An aspartate on one of the target's helices offers a charged hydrogen-bond acceptor to an approaching binder, and the site stretches from there across a neighbouring helix to partly hydrophobic strands. The target is a putative quinol monooxygenase from Phenylobacterium sp., and the binder is a nanobody. All structures and binding effects here are computed, not measured.

Target sequence: MAVIGLAVLLPSAEGRDAVMKALRDAVPKFHAEAGCELYALHESGDEIVIIEKFTDTASLDLHASGEALKAMRRAMKGLVEVKRSEVLNPLPIGGDAGVL

Starting nanobody: EVQLVESGGGLVQAGGSLGLSCSASGLNFRYSIMGWYRQAPGKQREFVARITSAGTTTYADTVKGRFTISRDNAKNTVYLQMNSLKPEDTAVYYCSSFWSAPLEYWGQGTLVTVSS

Structure prediction before any mutation:
Amino acid sequence: MAVIGLAVLLPSAEGRDAVMKALRDAVPKFHAEAGCELYALHESGDEIVIIEKFTDTASLDLHASGEALKAMRRAMKGLVEVKRSEVLNPLPIGGDAGVL
Amino acid sequence: EVQLVESGGGLVQAGGSLGLSCSASGLNFRYSIMGWYRQAPGKQREFVARITSAGTTTYADTVKGRFTISRDNAKNTVYLQMNSLKPEDTAVYYCSSFWSAPLEYWGQGTLVTVSS
């Protein structure tokens, strides 16, 4: 079953450029990981909002333990607050337009 | 707020057994990779065991065959069963958690002392 995640990050004012660089470096590598179906960055005010989709829990585990995410964590250490980090349960209404 | 709380530490004789647990709250436990690390006095923290959200386990060479990690997603709890304990296993044992978010979470630790 697909795993759909939401993350909301708030970089410190001083750390914002470094956090954005870390994301730019990492996100293409996440896209190349087996089972990464979506990893999409958004801004909302000062917050960075990430919507992600993985094929299954094995694909999520691959991402979570992968070298790209480890490198991103090191680069962001002390520079970012995680405001939300959740798995979303789909409520599919309609056809394809109601599903990520 | 994420909290990881270890319990089950104590004094045990060499050759004995001890079970540790780590209760987690405030995180997506079912989707998290859970792990145990330990730190002996004057030494660096070292990896002990890890269990993925899919249930795949990995062990440090020094504990293979003696320690077993497991998880209970209904209770948001990870366990470390430690058998055939040696004085070298004396350490503070820490629970860890991470998933896709850019942070790792750690417990406060529980002391295990193995006497000869």
């Amino acid at each position: 079953m697909a795993v759909i995640g939401l993350a909301v990050l708030l970089p410190s004012a001083e750390g914002r450029d470094a956090v954005m660089k870390a994301l730019r470096d990492a996100v293409p590598k996440f896209h190349a990981e087996a089972g990464c179906e979506l990893y999409a960055l958004h801004e909302s005010g000062d917050e960075i909002v990430i919507i992600e989709k993985f094929t299954d829990t094995a694909s999520l585990d691959l991402h979570a333990s992968g070298e790209a995410l480890k490198a991103m964590r090191r680069a962001m250490k002390g520079l970012v607050e995680v405001k939300r980090s959740e798995v979303l349960n789909p409520l599919p209404i309609g056809g394809d337009a109601g599903v990520l | 707020e994420v909290q990881l709380v270890e319990s089950g530490g104590g004094l045990v004789q060499a050759g004995g057994s001890l079970g540790l647990s780590c209760s987690a709250s405030g995180l997506n436990f079912r989707y998290s990779i859970m792990g145990w690390y330990r730190q002996a006095p004057g030494k660096q923290r070292e990896f002990v065991a890890r269990i993925t959200s899919a249930g795949t386990t990995t062990y440090a060479d020094t504990v293979k065959g003696r320690f077993t990690i497991s998880r209970d997603n209904a209770k948001n709890t990870v366990y470390l069963q430690m058998n055939s304990l040696k004085p070298e296993d004396t350490a503070v044992y820490y629970c860890s958690s991470f998933w896709s978010a850019p942070l790792e979470y750690w417990g406060q630790g529980t002391l295990v002392t193995v006497s000869s």

Numbering runs sequentially along each chain, without an antibody scheme. Initially, the binder's CDR1 lies against target Val87, CDR2 meets that aspartate, Asp61, and CDR3 reaches Arg73 and Val82. Each mutant is built on, and compared with, the best design so far.

## Mutant 1

What effect does S53H/S100L have on binding?

Result: Very unfavourable, by prediction. Binder Ser53 in CDR2 hydrogen-bonds to target Asp61, and Ser100 in CDR3 to target Glu52. Both small hydroxyl side chains give way to bulkier ones, but the mutant has no reliable pose to show which matters.

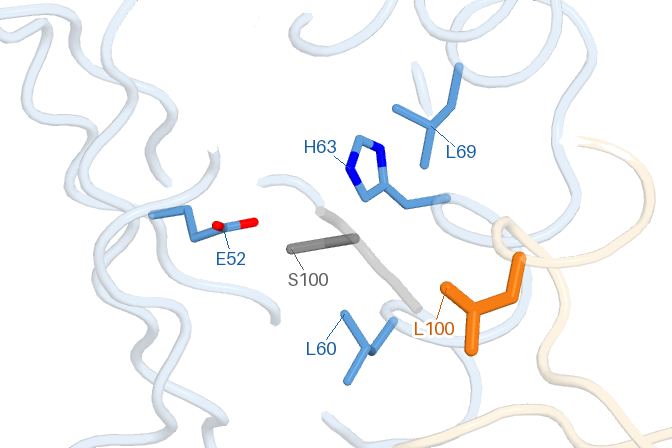
S100L on the earlier pose, near target Glu52 and His63, with old side chains gray, new ones orange and target residues blue. Only one of the repeated predictions is pictured each time, with dashes for its possible hydrogen bonds; the text follows the consensus of the predictions, so the two can differ.

## Mutant 2

Does Y31R/S53G sacrifice binding strength?

Result: Yes, predicted strength falls sharply. Binder Tyr31 in CDR1 rests against target Val3, Thr57, Leu60 and Val87, a largely nonpolar patch that probably suits arginine poorly. Glycine may also loosen CDR2, though the modelled complex is too uncertain to tell.

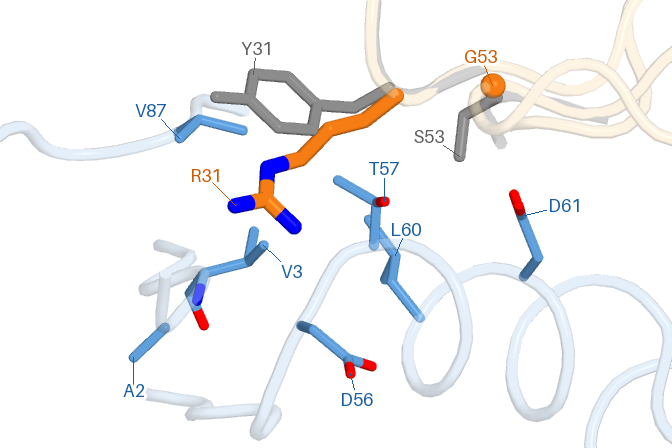
Y31R/S53G on the earlier pose, with target Val3, Leu60, Asp61 and Val87.

## Mutant 3

Is N28Y/Y31F affinity-enhancing, affinity-reducing or neutral?

Result: Affinity-reducing, as modelled, with no dependable pose. Binder Asn28 in CDR1 hydrogen-bonds to the backbone of target Ser85 and Val87. Tyrosine may be too large there, while position 31 simultaneously loses its hydroxyl.

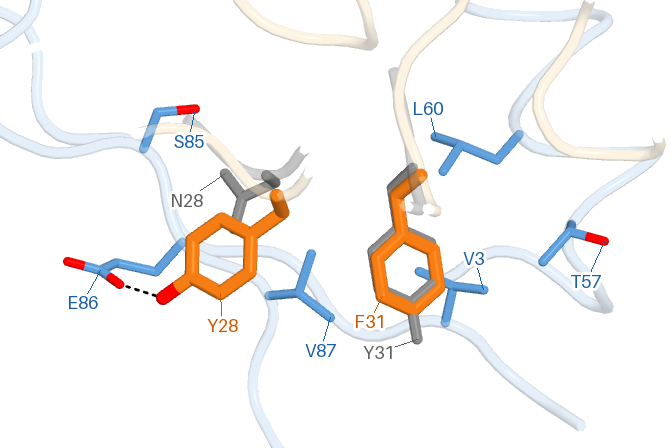
N28Y/Y31F beside target Leu60, Ser85 and Val87.

## Mutant 4

Would N28T make this binder worse or better?

Result: Worse, the prediction says. Binder Thr28 still touches target Glu86 but loses both backbone hydrogen bonds and the packing against Val87. The shorter side chain probably cannot reach the strand as asparagine's amide does.

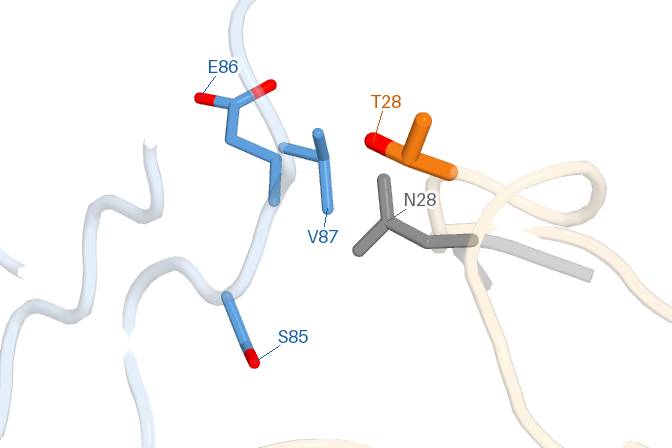
N28T beside target Ser85, Glu86 and Val87.

## Mutant 5

In which direction does T52F/S53A move binding?

Result: Strongly upward in the prediction, making this the best design so far. Both binder side chains give up hydrogen bonds to target Asp61, yet Phe52 lies against it and Ala53 keeps its backbone bond. Binder Ala54 gains contact with target Thr57 and Ala58, while Tyr31 leaves Thr57. A snugger CDR2 may outweigh the lost bonds, though neither mutation can be credited alone.

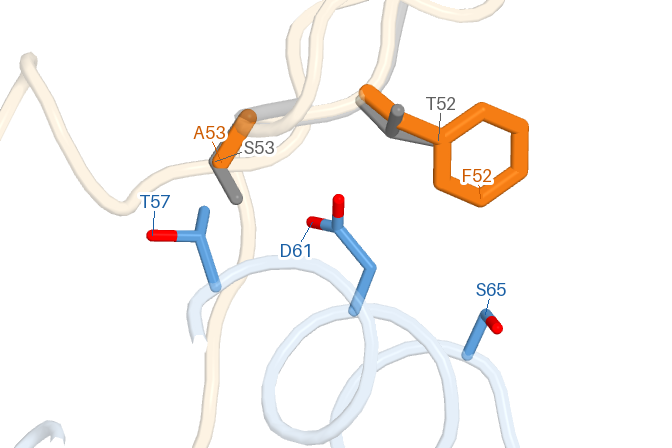
T52F/S53A with target Thr57, Asp61 and Ser65.

## Mutant 6

How does F52H/F98H affect binding?

Result: Predicted binding suffers badly, and the pose becomes uncertain. Binder Phe52 covers target Asp61, while Phe98 in CDR3 touches target Ala64, Ser65 and Arg73. Histidine's more polar ring may be a poor substitute at either position.

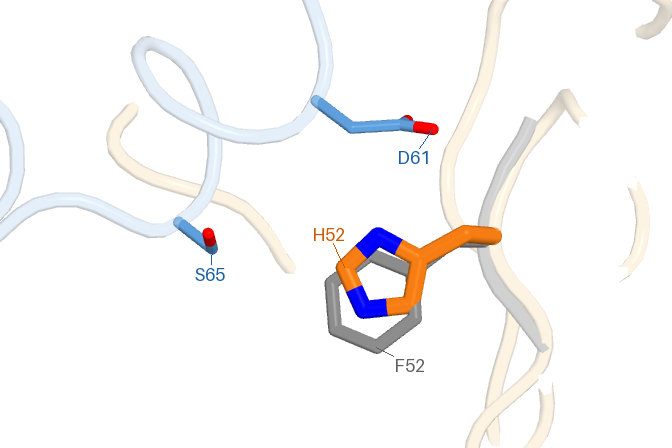
F52H on the earlier pose, with target Asp61 and Ser65.

## Mutant 7

Does A101T cost any binding strength?

Result: No, computed strength is roughly preserved. Binder Ala101 in CDR3 only grazes the target, whereas threonine meets Val82 and hydrogen-bonds to Arg73 through its backbone. The extra contacts bring no clear benefit, so alanine stays.

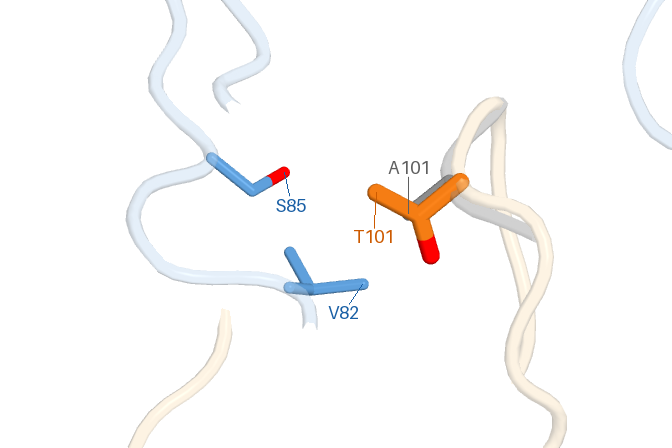
A101T near target Val82 and Ser85.

## Mutant 8

Does E104D enhance affinity, reduce it or leave it alone?

Result: It greatly reduces predicted affinity. Binder Glu104 in CDR3 now merely rests against target Arg73, whereas aspartate forms a salt bridge. However, binder Asn28 loses its bond to target Ser85 and its contact with Glu86, and Ile33 leaves target Ser65. Bringing the shorter acid to the arginine may shift the whole binder.

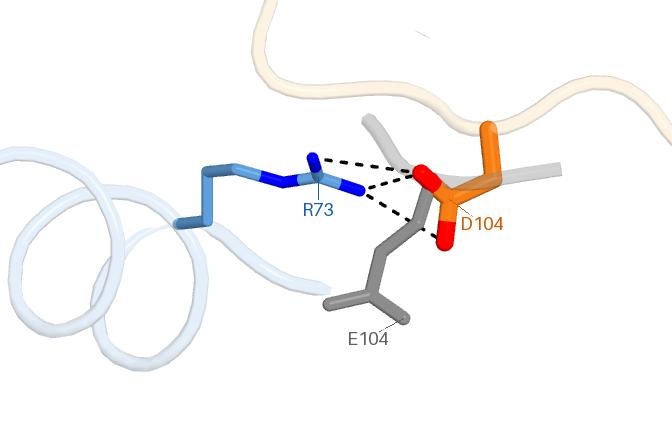
E104D beside target Arg73.

## Mutant 9

Would S100Y/L103R leave the binder better or worse?

Result: Much worse by prediction, with no trustworthy pose. Binder Ser100 bonds to target Glu52, and Leu103 in CDR3 leans on target Val82. Tyrosine may crowd the first site, and arginine brings charge to a hydrophobic contact.

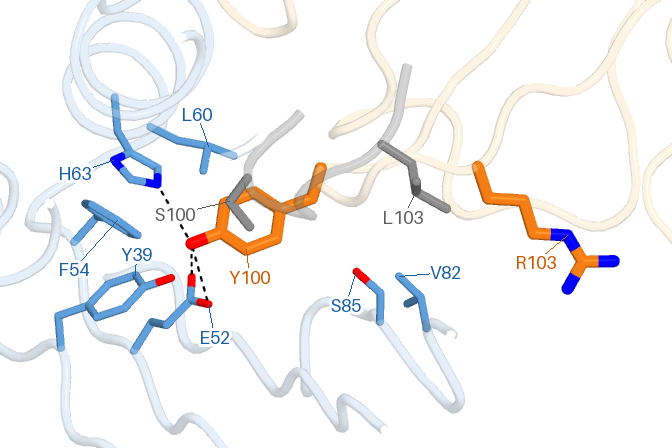
S100Y/L103R with target Glu52, His63 and Val82.

## Mutant 10

Which way does binding go with A54N/A101S?

Result: Steeply downward, as computed. Binder Ala54 fits against target Thr57 and Ala58, while Ala101 hardly reaches the target. Asparagine may fit that helix less well, but no clear pose emerges to support this.

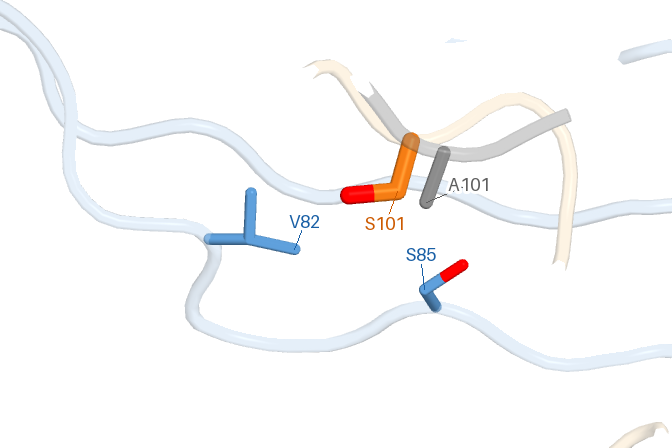
A101S near target Val82 and Ser85.

## Mutant 11

What does R30W do to binding?

Result: Its predicted effect is unfavourable. Neither arginine nor tryptophan at this CDR1 position makes lasting contact with the target, so the contacts do not explain the loss.

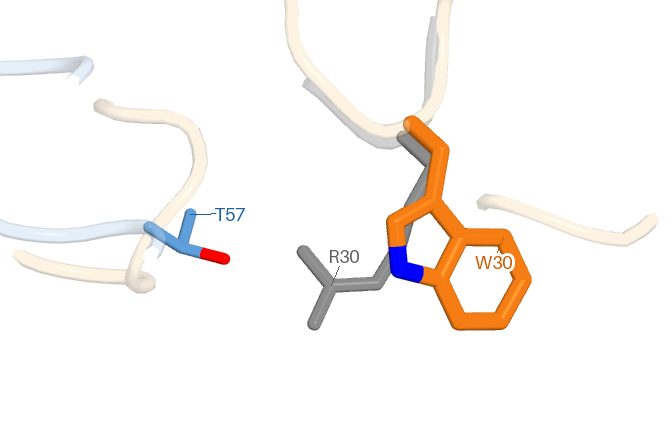
R30W near target Thr57.

## Mutant 12

Does F98I give up binding strength?

Result: No, predicted strength improves, and this becomes the best design so far. Binder Ile98 retains contact with target Arg73 but drops phenylalanine's contacts with Ala64 and Ser65. A smaller, still nonpolar side chain may sit more comfortably there, although the contacts reveal no gain.

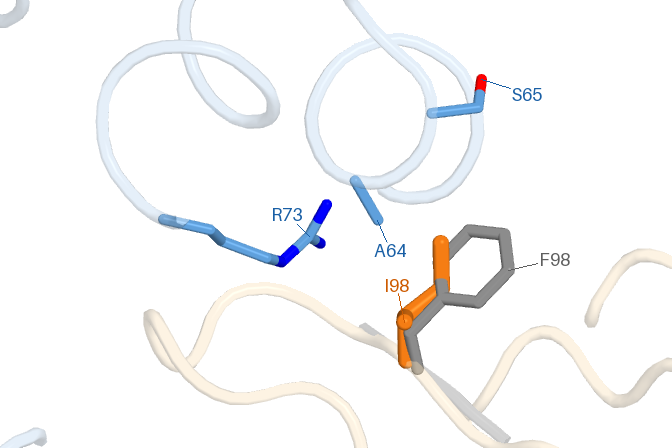
F98I with target Ala64, Ser65 and Arg73.

## Mutant 13

Is I33F/W99S enhancing, reducing or neutral for affinity?

Result: Strongly reducing, in the model, with no convincing pose. Binder Ile33 in CDR1 sits against target Asp61, Ala64 and Ser65, where a ring may not fit. Serine also removes binder Trp99's side chain from target Ser85, Glu86 and Val87, so blame cannot be assigned.

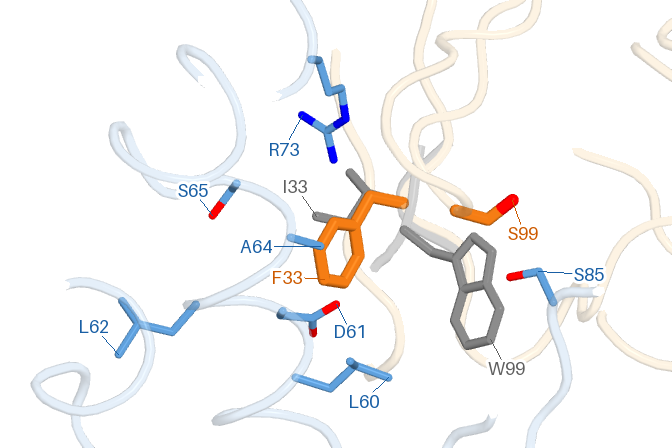
I33F/W99S on the earlier pose, with target Asp61, Ala64 and Ser85.

## Mutant 14

Would binding be worse or better with I98T/L103Y?

Result: It is predicted to be worse. Binder Thr98 hydrogen-bonds to target Arg73, and Tyr103 keeps Val82 while adding packing and a hydrogen bond to Val80's backbone. Other CDR3 contacts appear, but binder Pro102 leaves target Met76. The new polar bonds may not repay the cost of shedding water.

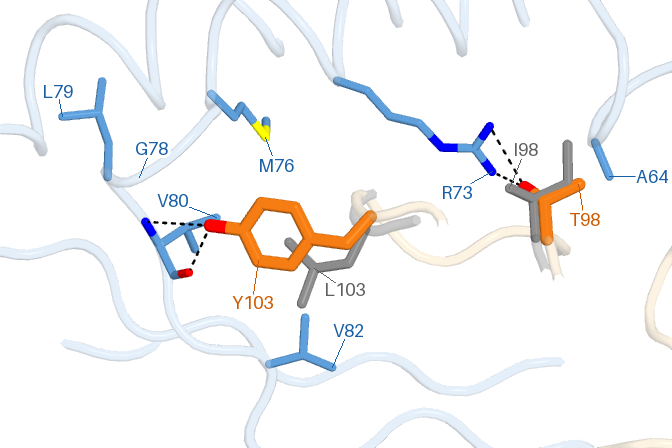
I98T/L103Y with target Arg73, Val80 and Val82.

## Mutant 15

In which direction does A54N/W99N shift binding?

Result: Far downward, by prediction. Binder Asn54 keeps target Thr57 and Asp61 but loses Ala58, and Asn99 retains only the backbone bond to target Arg73. Binder Ala101 gains target Val82, while Asn28 loses its bond to Ser85. Both mutants carrying Asn54 fare badly, which casts suspicion on it without isolating it.

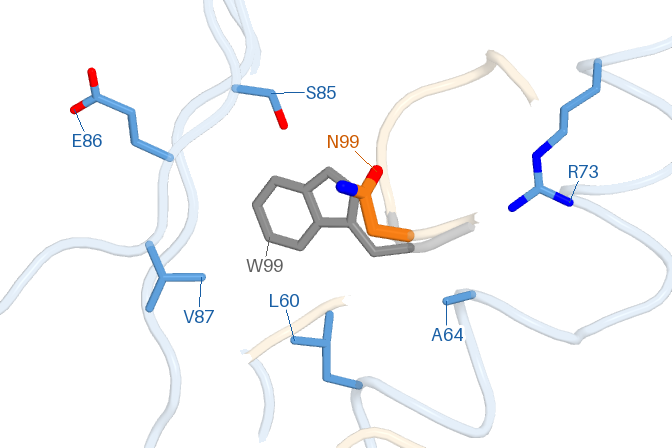
W99N with target Arg73, Ser85, Glu86 and Val87.

## Mutant 16

What is the effect of F52I/P102G on binding?

Result: Predicted binding suffers heavily, leaving no reliable pose. Binder Pro102 in CDR3 nestles against target Leu9, Met76 and Val82. Glycine removes that hydrophobic ring and probably slackens the loop, while position 52 loses its flat face against target Asp61.

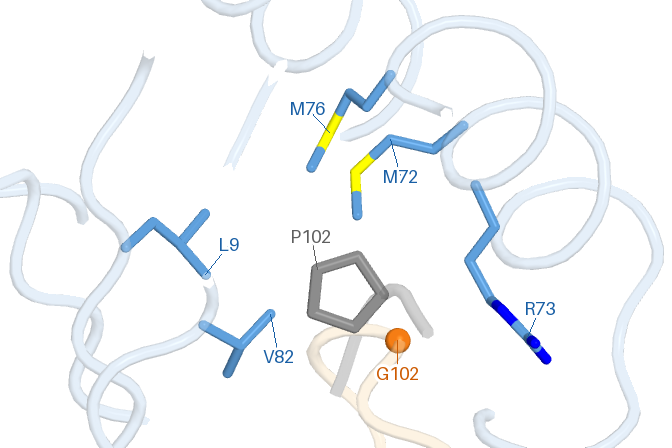
P102G with target Leu9, Met76 and Val82.

## Mutant 17

Does W99S/A101T sacrifice binding strength?

Result: No, predicted strength improves, and both mutations are kept. Binder Ser99 preserves the backbone bond to target Arg73 but gives up tryptophan's strand contacts. Thr101 settles against target Val82 as Pro102 leaves it, and Asn28 loses its bond to target Ser85. A101T alone was neutral in an earlier design, and W99S fared badly alongside I33F, so the gain may depend on the combination. Tryptophan is apparently dispensable here.

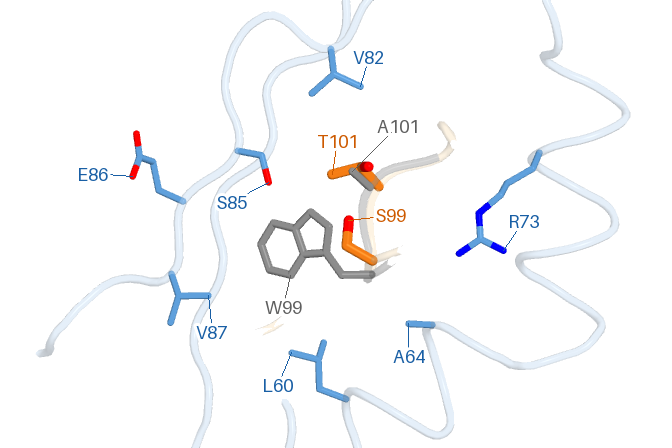
W99S/A101T with target Arg73, Val82 and Ser85.

## What the target wants

The best design overall carries T52F/S53A/F98I/W99S/A101T. It has a confidently modelled interface and is predicted to bind far better than the start.

Final nanobody: EVQLVESGGGLVQAGGSLGLSCSASGLNFRYSIMGWYRQAPGKQREFVARIFAAGTTTYADTVKGRFTISRDNAKNTVYLQMNSLKPEDTAVYYCSSISSTPLEYWGQGTLVTVSS

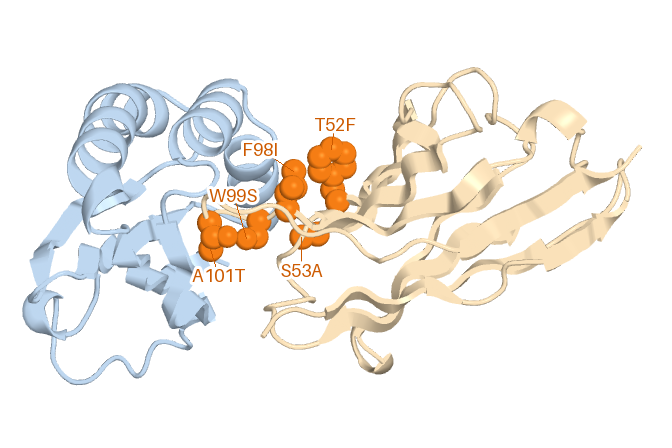
The whole final complex, with the target pale blue, the binder pale orange and changed side chains as orange spheres.

Around target Asp61, the predictions favour binder Phe52 and Ile33 for packing, with small alanines at 53 and 54 supplying backbone hydrogen bonds. Binder Tyr31 covers the patch around target Leu60 and Val87.

In CDR3, they favour compact, nonpolar Ile98 against target Arg73, a backbone bond to that arginine from position 99, and small, polar Ser100 facing target Glu52. Binder Thr101, Pro102 and Leu103 supply nonpolar surface to target Leu9, Met76 and Val82.

The predictions disfavour N28T, R30W and E104D individually. Evidence from paired mutations is less certain, but it warns against bulk at 33, 54 or 100, charge at 31 or 103, and glycine at 53 or 102. Close fit appears to count for more than added hydrogen bonds or salt bridges.